# Reshaping a nanobody's interface with ribosomal protein eS19

The starting design is a 117-residue nanobody set against an acidic patch on small ribosomal subunit protein eS19 from Candidatus Nanohaloarchaea. All structures and outcomes here are computed, and none rests on a binding measurement.

Target: MTTVYDVKAEPLIQEVADNLQEEFEAPEWTKYVKSGSNRDNPPEQEDWYHIRSAAILRKIYTDGPLGVSKLRTIYGSRQDNGHGPEHHGKASGKVIRTALQNLEEADLVETEEGEGRKITDQGKSFLDEKSEKVI

Starting nanobody: DVQLVESGGGVVQPGGSLRLSCVASGYTLPIKSAGWYRQAPGKEREKVAHIGRHLYNRYADSAKGRFTISRDESKNTVYLQMNSLRPEDTAAYYCRAGFRYLKTWYWGQGTLVTVSS

Computed backbone of the complex, before any changes:
């Protein structure tokens, strides 16, 4: 039986993102946010929002329950602008909260009071099924 | 041009039933996912039901047990069966759907549901 732990994260995240595109629309404001570090792709052809949502779903499966604050830290990045010390930046709270809302509306995660979001039975089955597809 | 057209709204007494339809036109592509939303005067629009391709149908707590979302793929149509209607269900009801191979999701124009004596 294949689970999330049996496959590489990147192919799984892409497969899940493709499926999430069929379940909810990316919010309009995502058009005005930088889509990532890949500057050779047109922004309208990259689906960074569903990719981020898929990554969050996978992380909750493996490390959940997780809340907005912890997820902002996990998906934060260092800014390396040359000559200064690096500083860890946190990911946008709006992106994280919106993605969690979409995932919860899809019944892939659910709120656990005081703990954040945890994976649902459907979310676990969904990710395991997609893991089998990408193995 | 994709258009979603809702129908089936009207005036009904409390405890009654209505069936809303949302018909897609303008493209032959299948609906991938759709939802029904409602907005009462002075209120924010809220999602009441959702039907996807691969996940279970989902309902707002206020709709569970009374509303059923379904689809007829041969007619590219989504339905909302509303039973045991209450005055608080009075609202404009809107269909929203996404289509296979399109990134944009579309809203319908709305159909009015009034539940009163």
């Amino acid at each position: 039986m294949t689970t999330v732990y049996d496959v590489k994260a990147e192919p799984l995240i892409q497969e899940v993102a493709d499926n999430l595109q069929e379940e909810f629309e990316a919010p309009e404001w995502t058009k005005y946010v930088k889509s990532g570090s890949n500057r050779d792709n047109p922004p309208e052809q990259e689906d960074w929002y569903h990719i981020r949502s898929a990554a969050i779903l996978r992380k909750i499966y493996t490390d959940g329950p997780l809340g907005v604050s912890k997820l902002r830290t996990i998906y934060g990045s260092r800014q390396d602008n040359g000559h200064g010390p690096e500083h860890h930046g946190k990911a946008s709270g709006k992106v994280i909260r919106t993605a969690l809302q979409n995932l919860e509306e899809a019944d892939l995660v659910e709120t656990e009071e005081g703990e954040g979001r945890k994976i649902t039975d459907q979310g676990k089955s969904f990710l395991d099924e997609k893991s089998e597809k990408v193995i | 041009d994709v258009q979603l057209v809702e129908s089936g709204g009207g005036v009904v007494q409390p405890g009654g039933s209505l069936r809303l339809s949302c018909v897609a036109s303008g493209y032959t592509l299948p609906i991938k996912s759709a939802g029904w939303y409602r907005q009462a005067p002075g209120k924010e629009r809220e999602k009441v039901a959702h039907i996807g391709r691969h996940l279970y149908n989902r309902y707002a707590d206020s709709a569970k047990g009374r509303f059923t979302i379904s689809r007829d793929e041969s007619k590219n149509t989504v339905y909302l069966q509303m039973n045991s209607l209450r005055p608080e269900d009075t609202a404009a009801y809107y269909c929203r759907a996404g289509f296979r191979y399109l990134k944009t999701w579309y809203w319908g124009q709305g159909t009015l549901v009034t539940v009163s004596s």

Residues are numbered sequentially along each chain, without an antibody numbering scheme.

The binder's three complementarity-determining regions (CDRs) gather around target residues Gln21 to Glu25. Lys32 and Ser33 of CDR1, with His50 of CDR2, hydrogen-bond to the backbone there, while Arg53 and His54 engage target Glu22. Further along CDR2, Leu55 rests on target Glu23, Leu108, Gln122 and Phe126, Tyr56 meets Gln122, and Arg58 reaches Glu105 and Ala106. In CDR3, Arg96 and Arg100 form salt bridges with target Glu25 and Glu22 respectively, Lys103 bonds to the backbone of Glu44, and Trp105 covers Glu23 to Glu25.

Each step makes substitutions in the reference, meaning the best binder so far, and is compared with it.

## Step 1: Gly52Ser and Arg53Asn

Gly52Ser and Arg53Asn, both in CDR2, bring a predicted gain in binding. Gly52 only grazes target Glu23, whereas serine hydrogen-bonds to it. Asn53 gives up arginine's salt bridge with target Glu22 but keeps the packing and forms hydrogen bonds through both side chain and backbone.

Elsewhere, binder Arg58 gains a salt bridge with target Glu23 and His54 a hydrogen bond to target Lys130, while Lys32 loses its backbone bond. Short polar groups appear to suit these closely approached carboxylates. Both substitutions enter the reference.

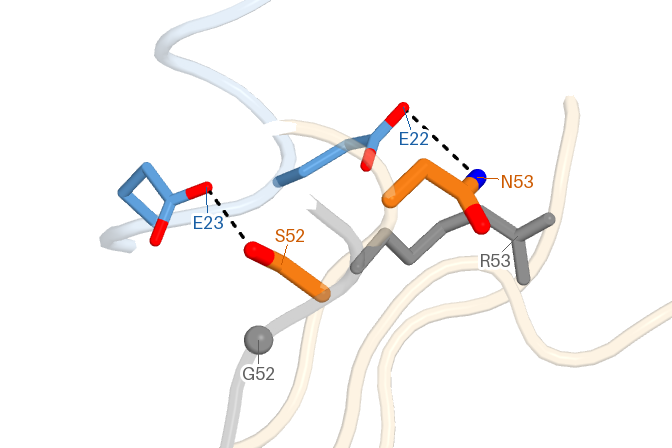
Gly52Ser and Arg53Asn beside target Glu22 and Glu23, with old side chains in gray, new ones in orange and target residues in blue. Each close-up shows one of several predicted models, with close polar atoms joined by dashes; the description keeps to bonds found in a majority of the models.

## Step 2: Leu55Gln and Arg58Ser

If Leu55Gln and Arg58Ser are applied to CDR2, binding is expected to fall sharply. Leucine packs against the partly nonpolar surface around target Leu108 and Phe126, where polar glutamine finds no lasting contact. Serine, short and uncharged, loses the salt bridge to target Glu23 and only brushes Glu105. The binder shifts position, plausibly because two supports go at once. The reference stands.

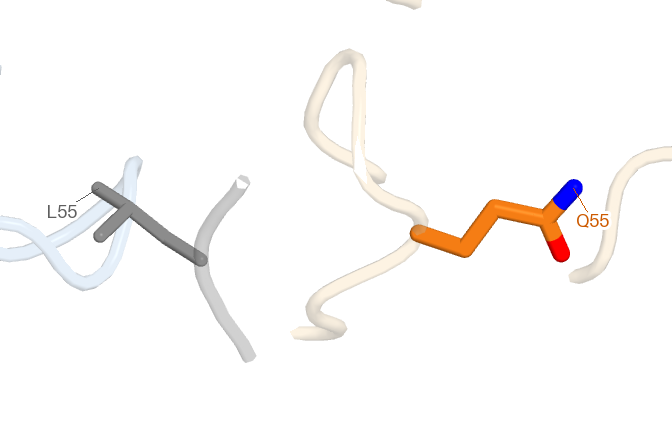
Leu55Gln, with the old binder laid onto the new pose and no target residue near enough to draw.

## Step 3: Tyr56Phe and Lys103Asn

The variant with Tyr56Phe in CDR2 and Lys103Asn in CDR3 has lower predicted affinity than the reference. Phe56 still packs on target Gln122 but lacks the backbone hydrogen bond to it, and binder His54 loses its bond to target Lys130. Position 103 makes only glancing contact before and after, though removing a positive charge near acidic residues may cost something. Neither substitution is kept.

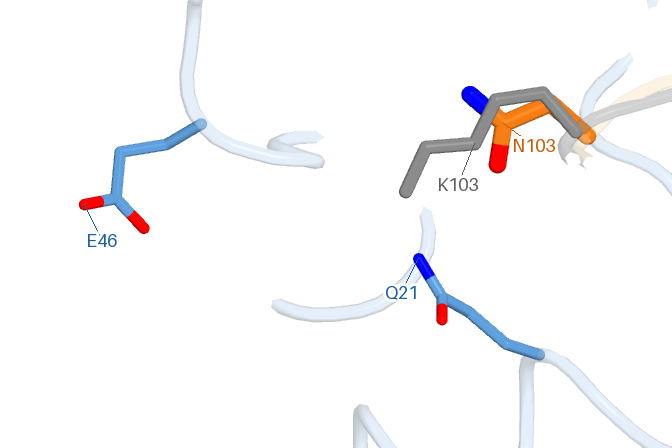
Lys103Asn with target Gln21 and Glu46.

## Step 4: His54Tyr and Thr104Glu

The His54Tyr, Thr104Glu mutant is predicted to bind less avidly than the reference. In CDR2, histidine hydrogen-bonds to target Asn19, Glu22 and Lys130. Tyrosine preserves the packing but bonds only to Glu22, perhaps because its single hydroxyl cannot replace two ring nitrogens. In CDR3, Glu104 skims target Glu25 as threonine does, but brings a like charge. The pair is set aside.

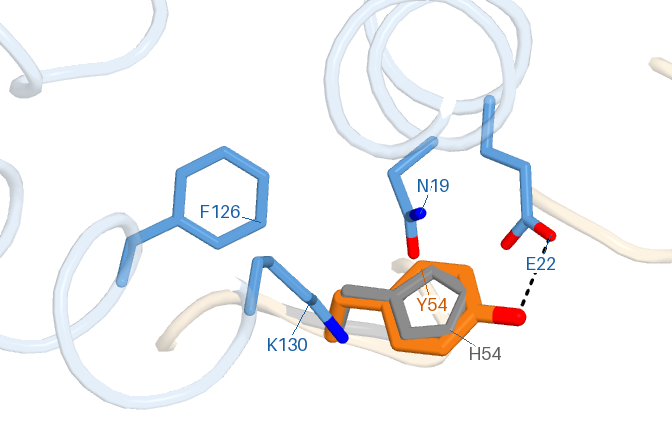
His54Tyr among target Asn19, Glu22, Phe126 and Lys130.

## Step 5: Ser52Leu and Trp105Arg

After Ser52Leu and Trp105Arg, the binder is predicted to hold the target far more loosely. In the reference, Ser52 bonds to target Glu23, and the Trp105 ring lies along target Glu22 to Glu25. Leucine has no hydroxyl and arginine no broad ring. The variant cannot be placed reliably, so its contacts are unknown, and the reference is unchanged.

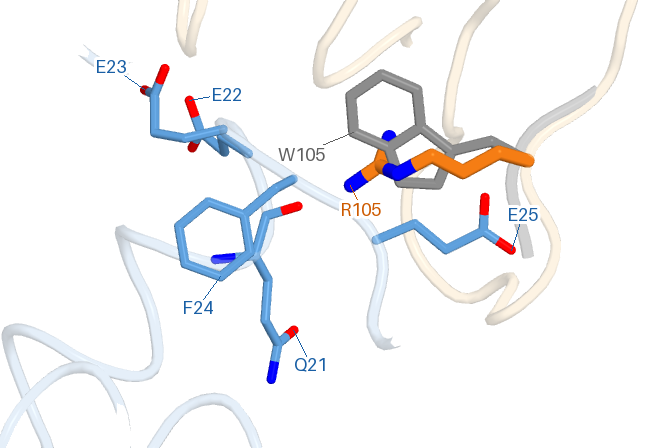
Trp105Arg, laid onto the earlier design's pose, beside target Gln21 to Glu25.

## Step 6: His54Tyr and Trp105Tyr

Pairing His54Tyr with Trp105Tyr gives a predicted loss in binding. Tyr54 again retains only part of histidine's hydrogen bonding, this time to target Asn19. Tyr105 bonds to the backbone of target Gln21 but gives up tryptophan's packing, and binder Asn53 loosens its hold on target Glu22. An aromatic ring alone seems insufficient to reproduce either original residue. The variant is dropped.

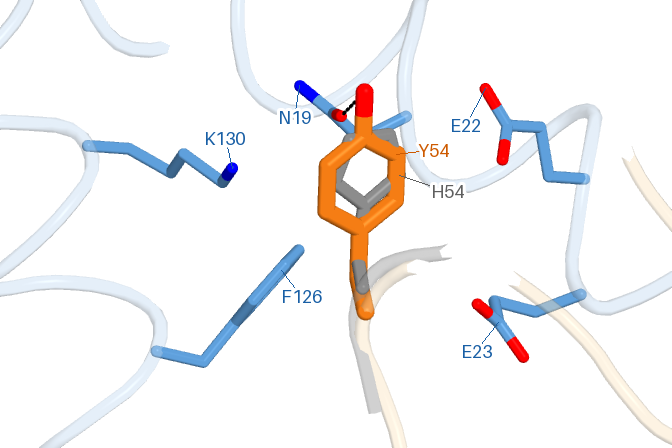
His54Tyr with target Asn19, Glu22, Glu23, Phe126 and Lys130.

## Step 7: Tyr56Pro, Asn57Asp and Leu102Glu

With Tyr56Pro and Asn57Asp in CDR2 and Leu102Glu in CDR3, binding is expected to rise. Pro56 keeps the packing on target Gln122 without the backbone hydrogen bond. Positions 57 and 102 make no persistent contact in either form, and binder Trp105 loses some packing.

The contacts do not explain the gain, although proline may stiffen the loop. Since Phe56 lacks the same bond, that loss alone is unlikely to explain step 3. All three substitutions are carried forward.

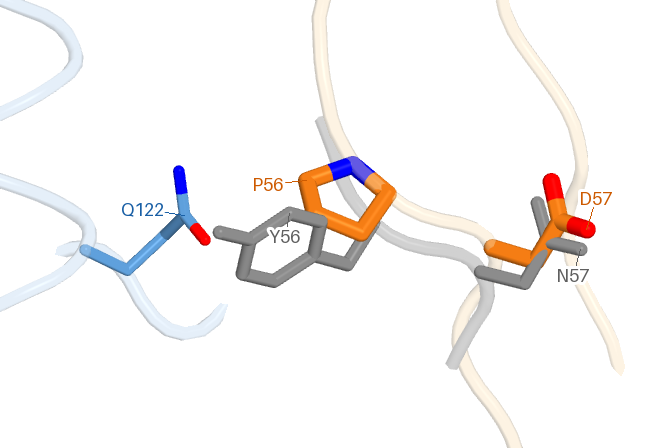
Tyr56Pro and Asn57Asp near target Gln122.

## Step 8: Ser33His, Arg58Tyr and Trp105Glu

The variant carrying Ser33His, Arg58Tyr and Trp105Glu has much lower predicted affinity. It alters every CDR and yields no dependable pose. Histidine may crowd the spot where Ser33 meets the backbone of target Glu22, and tyrosine cannot form the salt bridge to target Glu23. Replacing tryptophan with glutamate also puts negative charge where the ring rests on target Glu22 and Glu25. The reference is retained.

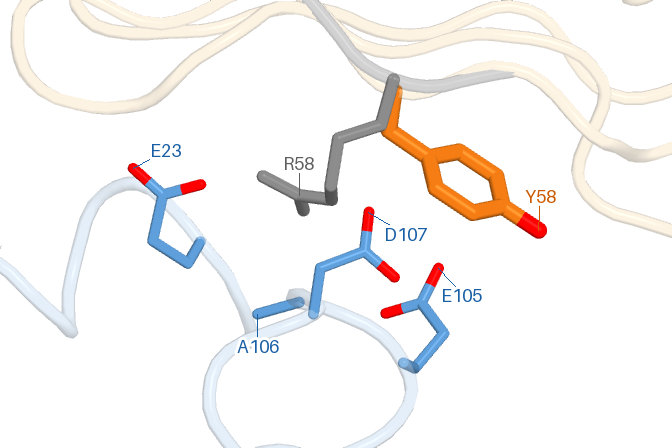
Arg58Tyr, laid onto the earlier design's pose, with target Glu23, Glu105, Ala106 and Asp107.

## Step 9: Arg96Lys and Phe99Leu

The Arg96Lys, Phe99Leu mutant is predicted to bind more avidly than the reference. Lysine preserves the salt bridge from CDR3 to target Glu25, so either basic side chain can serve here. Position 99 has no steady contact as phenylalanine or leucine. The contacts leave the improvement unexplained, and both substitutions join the reference.

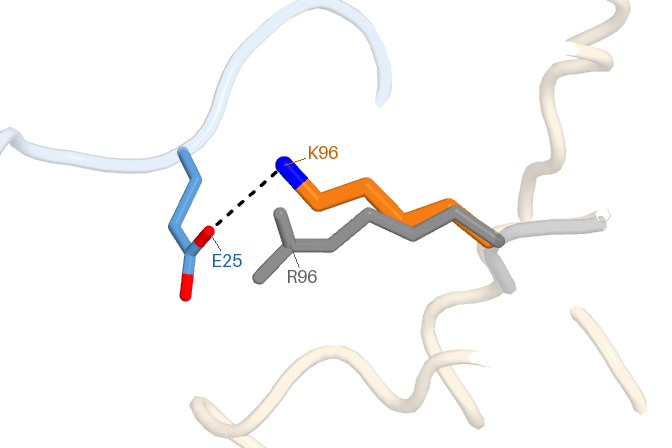
Arg96Lys beside target Glu25.

## Step 10: Ser52Asp and Arg58Asp

After Ser52Asp and Arg58Asp, the modelled hold on the target is far weaker. Both original residues interact with target Glu23, serine by a hydrogen bond and arginine by a salt bridge. Aspartates in their place would probably repel that carboxylate and its acidic neighbors. No reliable pose emerges, and the pair is discarded.

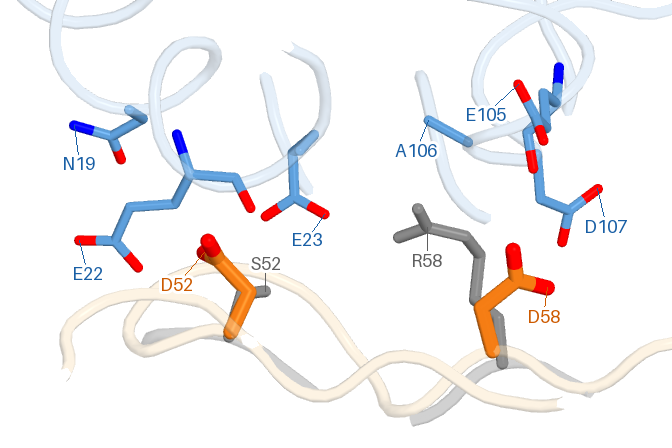
Ser52Asp and Arg58Asp, laid onto the earlier design's pose, with target Asn19, Glu22, Glu23 and Glu105 to Asp107.

## Step 11: Leu55Ala and Arg58Leu

Leu55Ala with Arg58Leu produces a large predicted loss. Alanine is probably too short to cover target Leu108 and Phe126 as Leu55 does. Leucine at 58 offers neither a charge for target Glu23 nor a side-chain donor for the backbone of Glu105. These remain inferences, since the variant's placement is uncertain. The reference stays.

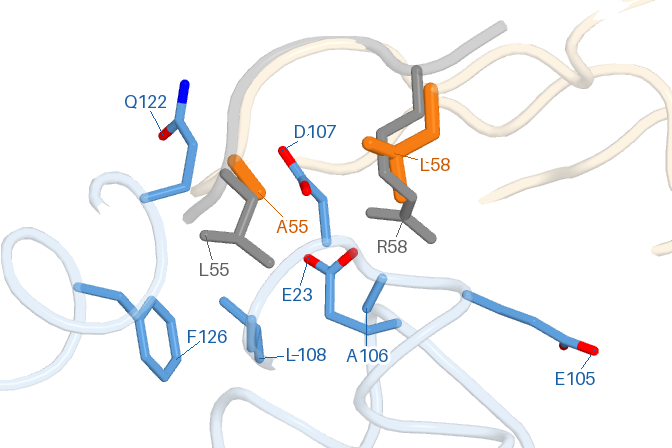
Leu55Ala and Arg58Leu with target Glu23, Glu105 to Leu108, Gln122 and Phe126.

## Step 12: Arg58Tyr and Lys96Tyr

If Arg58Tyr and Lys96Tyr are introduced, binding is expected to drop steeply. Tyr58 packs on target Glu105 but loses arginine's salt bridge and hydrogen bond. Tyr96 makes no stable contact in place of the bridge to target Glu25. Aromatic bulk appears a poor replacement for charge pairing on this surface, and neither substitution is adopted.

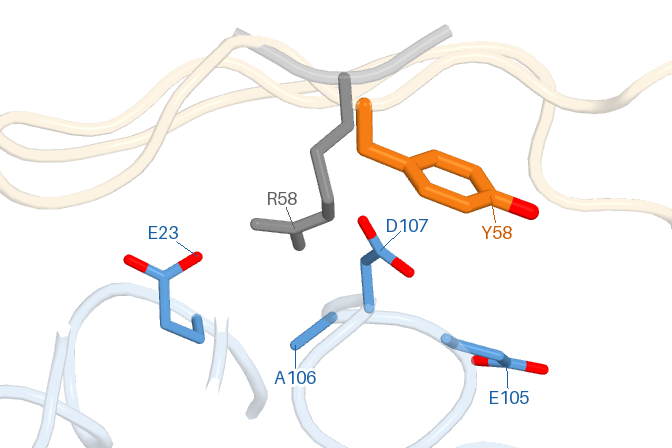
Arg58Tyr near target Glu23, Glu105, Ala106 and Asp107.

## Step 13: Ser33Asn, Leu55Ile and Arg58Lys

With Ser33Asn, Leu55Ile and Arg58Lys, predicted affinity is far below that of the reference. Asn33 loses the hydrogen bond to the backbone of target Glu22, and binder Asn53 also loses a bond to that residue. Ile55 keeps most of leucine's packing but misses target Gln122.

Lys58 remains positive, yet forms no salt bridge and only grazes target Glu105 to Asp107. Arginine's longer reach and branched tip may be needed to span Glu23 and Glu105. The reference is kept.

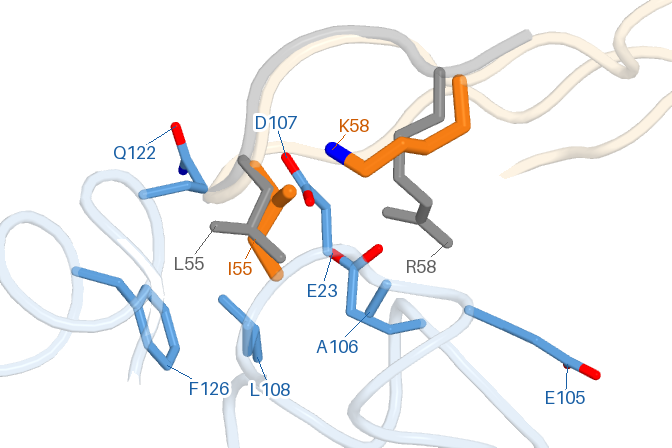
Leu55Ile and Arg58Lys with target Glu23, Glu105 to Leu108, Gln122 and Phe126.

## Step 14: Ser52Asn and Trp105His

The Ser52Asn, Trp105His mutant is predicted to bind much less avidly. Asparagine can donate a hydrogen bond but may be too large for serine's place against target Glu22 and Glu23. Histidine offers less surface than tryptophan for target Glu22, Phe24 and Glu25. No trustworthy pose is available to check either idea, and the variant is left behind.

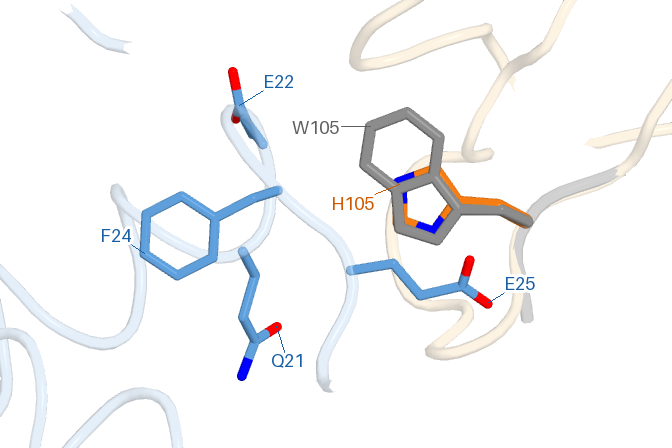
Trp105His, laid onto the earlier design's pose, with target Gln21, Glu22, Phe24 and Glu25.

## Step 15: His54Lys and Trp105Arg

After His54Lys and Trp105Arg, the binder is expected to grip the target far more loosely. Lys54 loses histidine's bonds to target Asn19 and Glu22 and lies near the like charge of Lys130. Arg105 only brushes target Gln21 and Glu22. The binder shifts, engaging the target through Tyr37 and Lys47 as Ser33 lets go. Added positive charge thus seems no sure benefit, even on an acidic patch. The reference is unchanged.

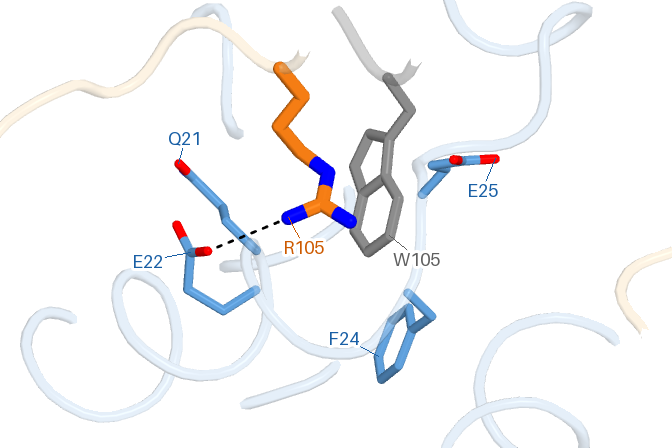
Trp105Arg beside target Gln21, Glu22, Phe24 and Glu25.

## The resulting design and what the target favors

The best design is the reference from step 9, carrying Gly52Ser, Arg53Asn, Tyr56Pro, Asn57Asp, Arg96Lys, Phe99Leu and Leu102Glu. Its interface is modelled with confidence, and it is predicted to bind far better than the start.

Final nanobody: DVQLVESGGGVVQPGGSLRLSCVASGYTLPIKSAGWYRQAPGKEREKVAHISNHLPDRYADSAKGRFTISRDESKNTVYLQMNSLRPEDTAAYYCKAGLRYEKTWYWGQGTLVTVSS

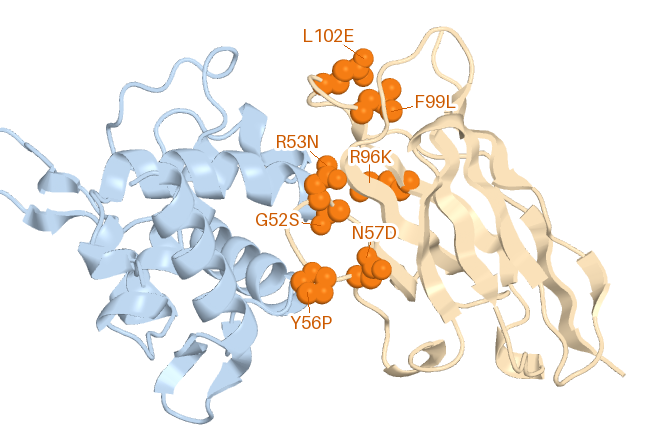
The final complex, with the target in pale blue, the binder in pale orange and side chains that differ from the start as orange spheres.

Because substitutions always come in groups, individual preferences are inferred. The predictions favor compact hydrogen-bonding residues around target Asn19, Glu22 and Glu23, supplied by binder Ser33, His50, Ser52, Asn53 and His54. They favor positive charge where it has a specific partner: Arg58 for target Glu23, and lysine or arginine at 96 for target Glu25. Packing comes from binder Leu55 against target Leu108 and Phe126, Pro56 against Gln122, and the broad Trp105 ring along Glu22, Phe24 and Glu25.

The predictions disfavor larger side chains at binder positions 33 and 52, acids facing the target's glutamates, and lysine next to target Lys130. Every variant that replaces His54, Leu55, Arg58 or Trp105 is predicted to bind less well, so these are best preserved, while positions 57, 99 and 102, which lack steady target contacts, appear to leave room for change.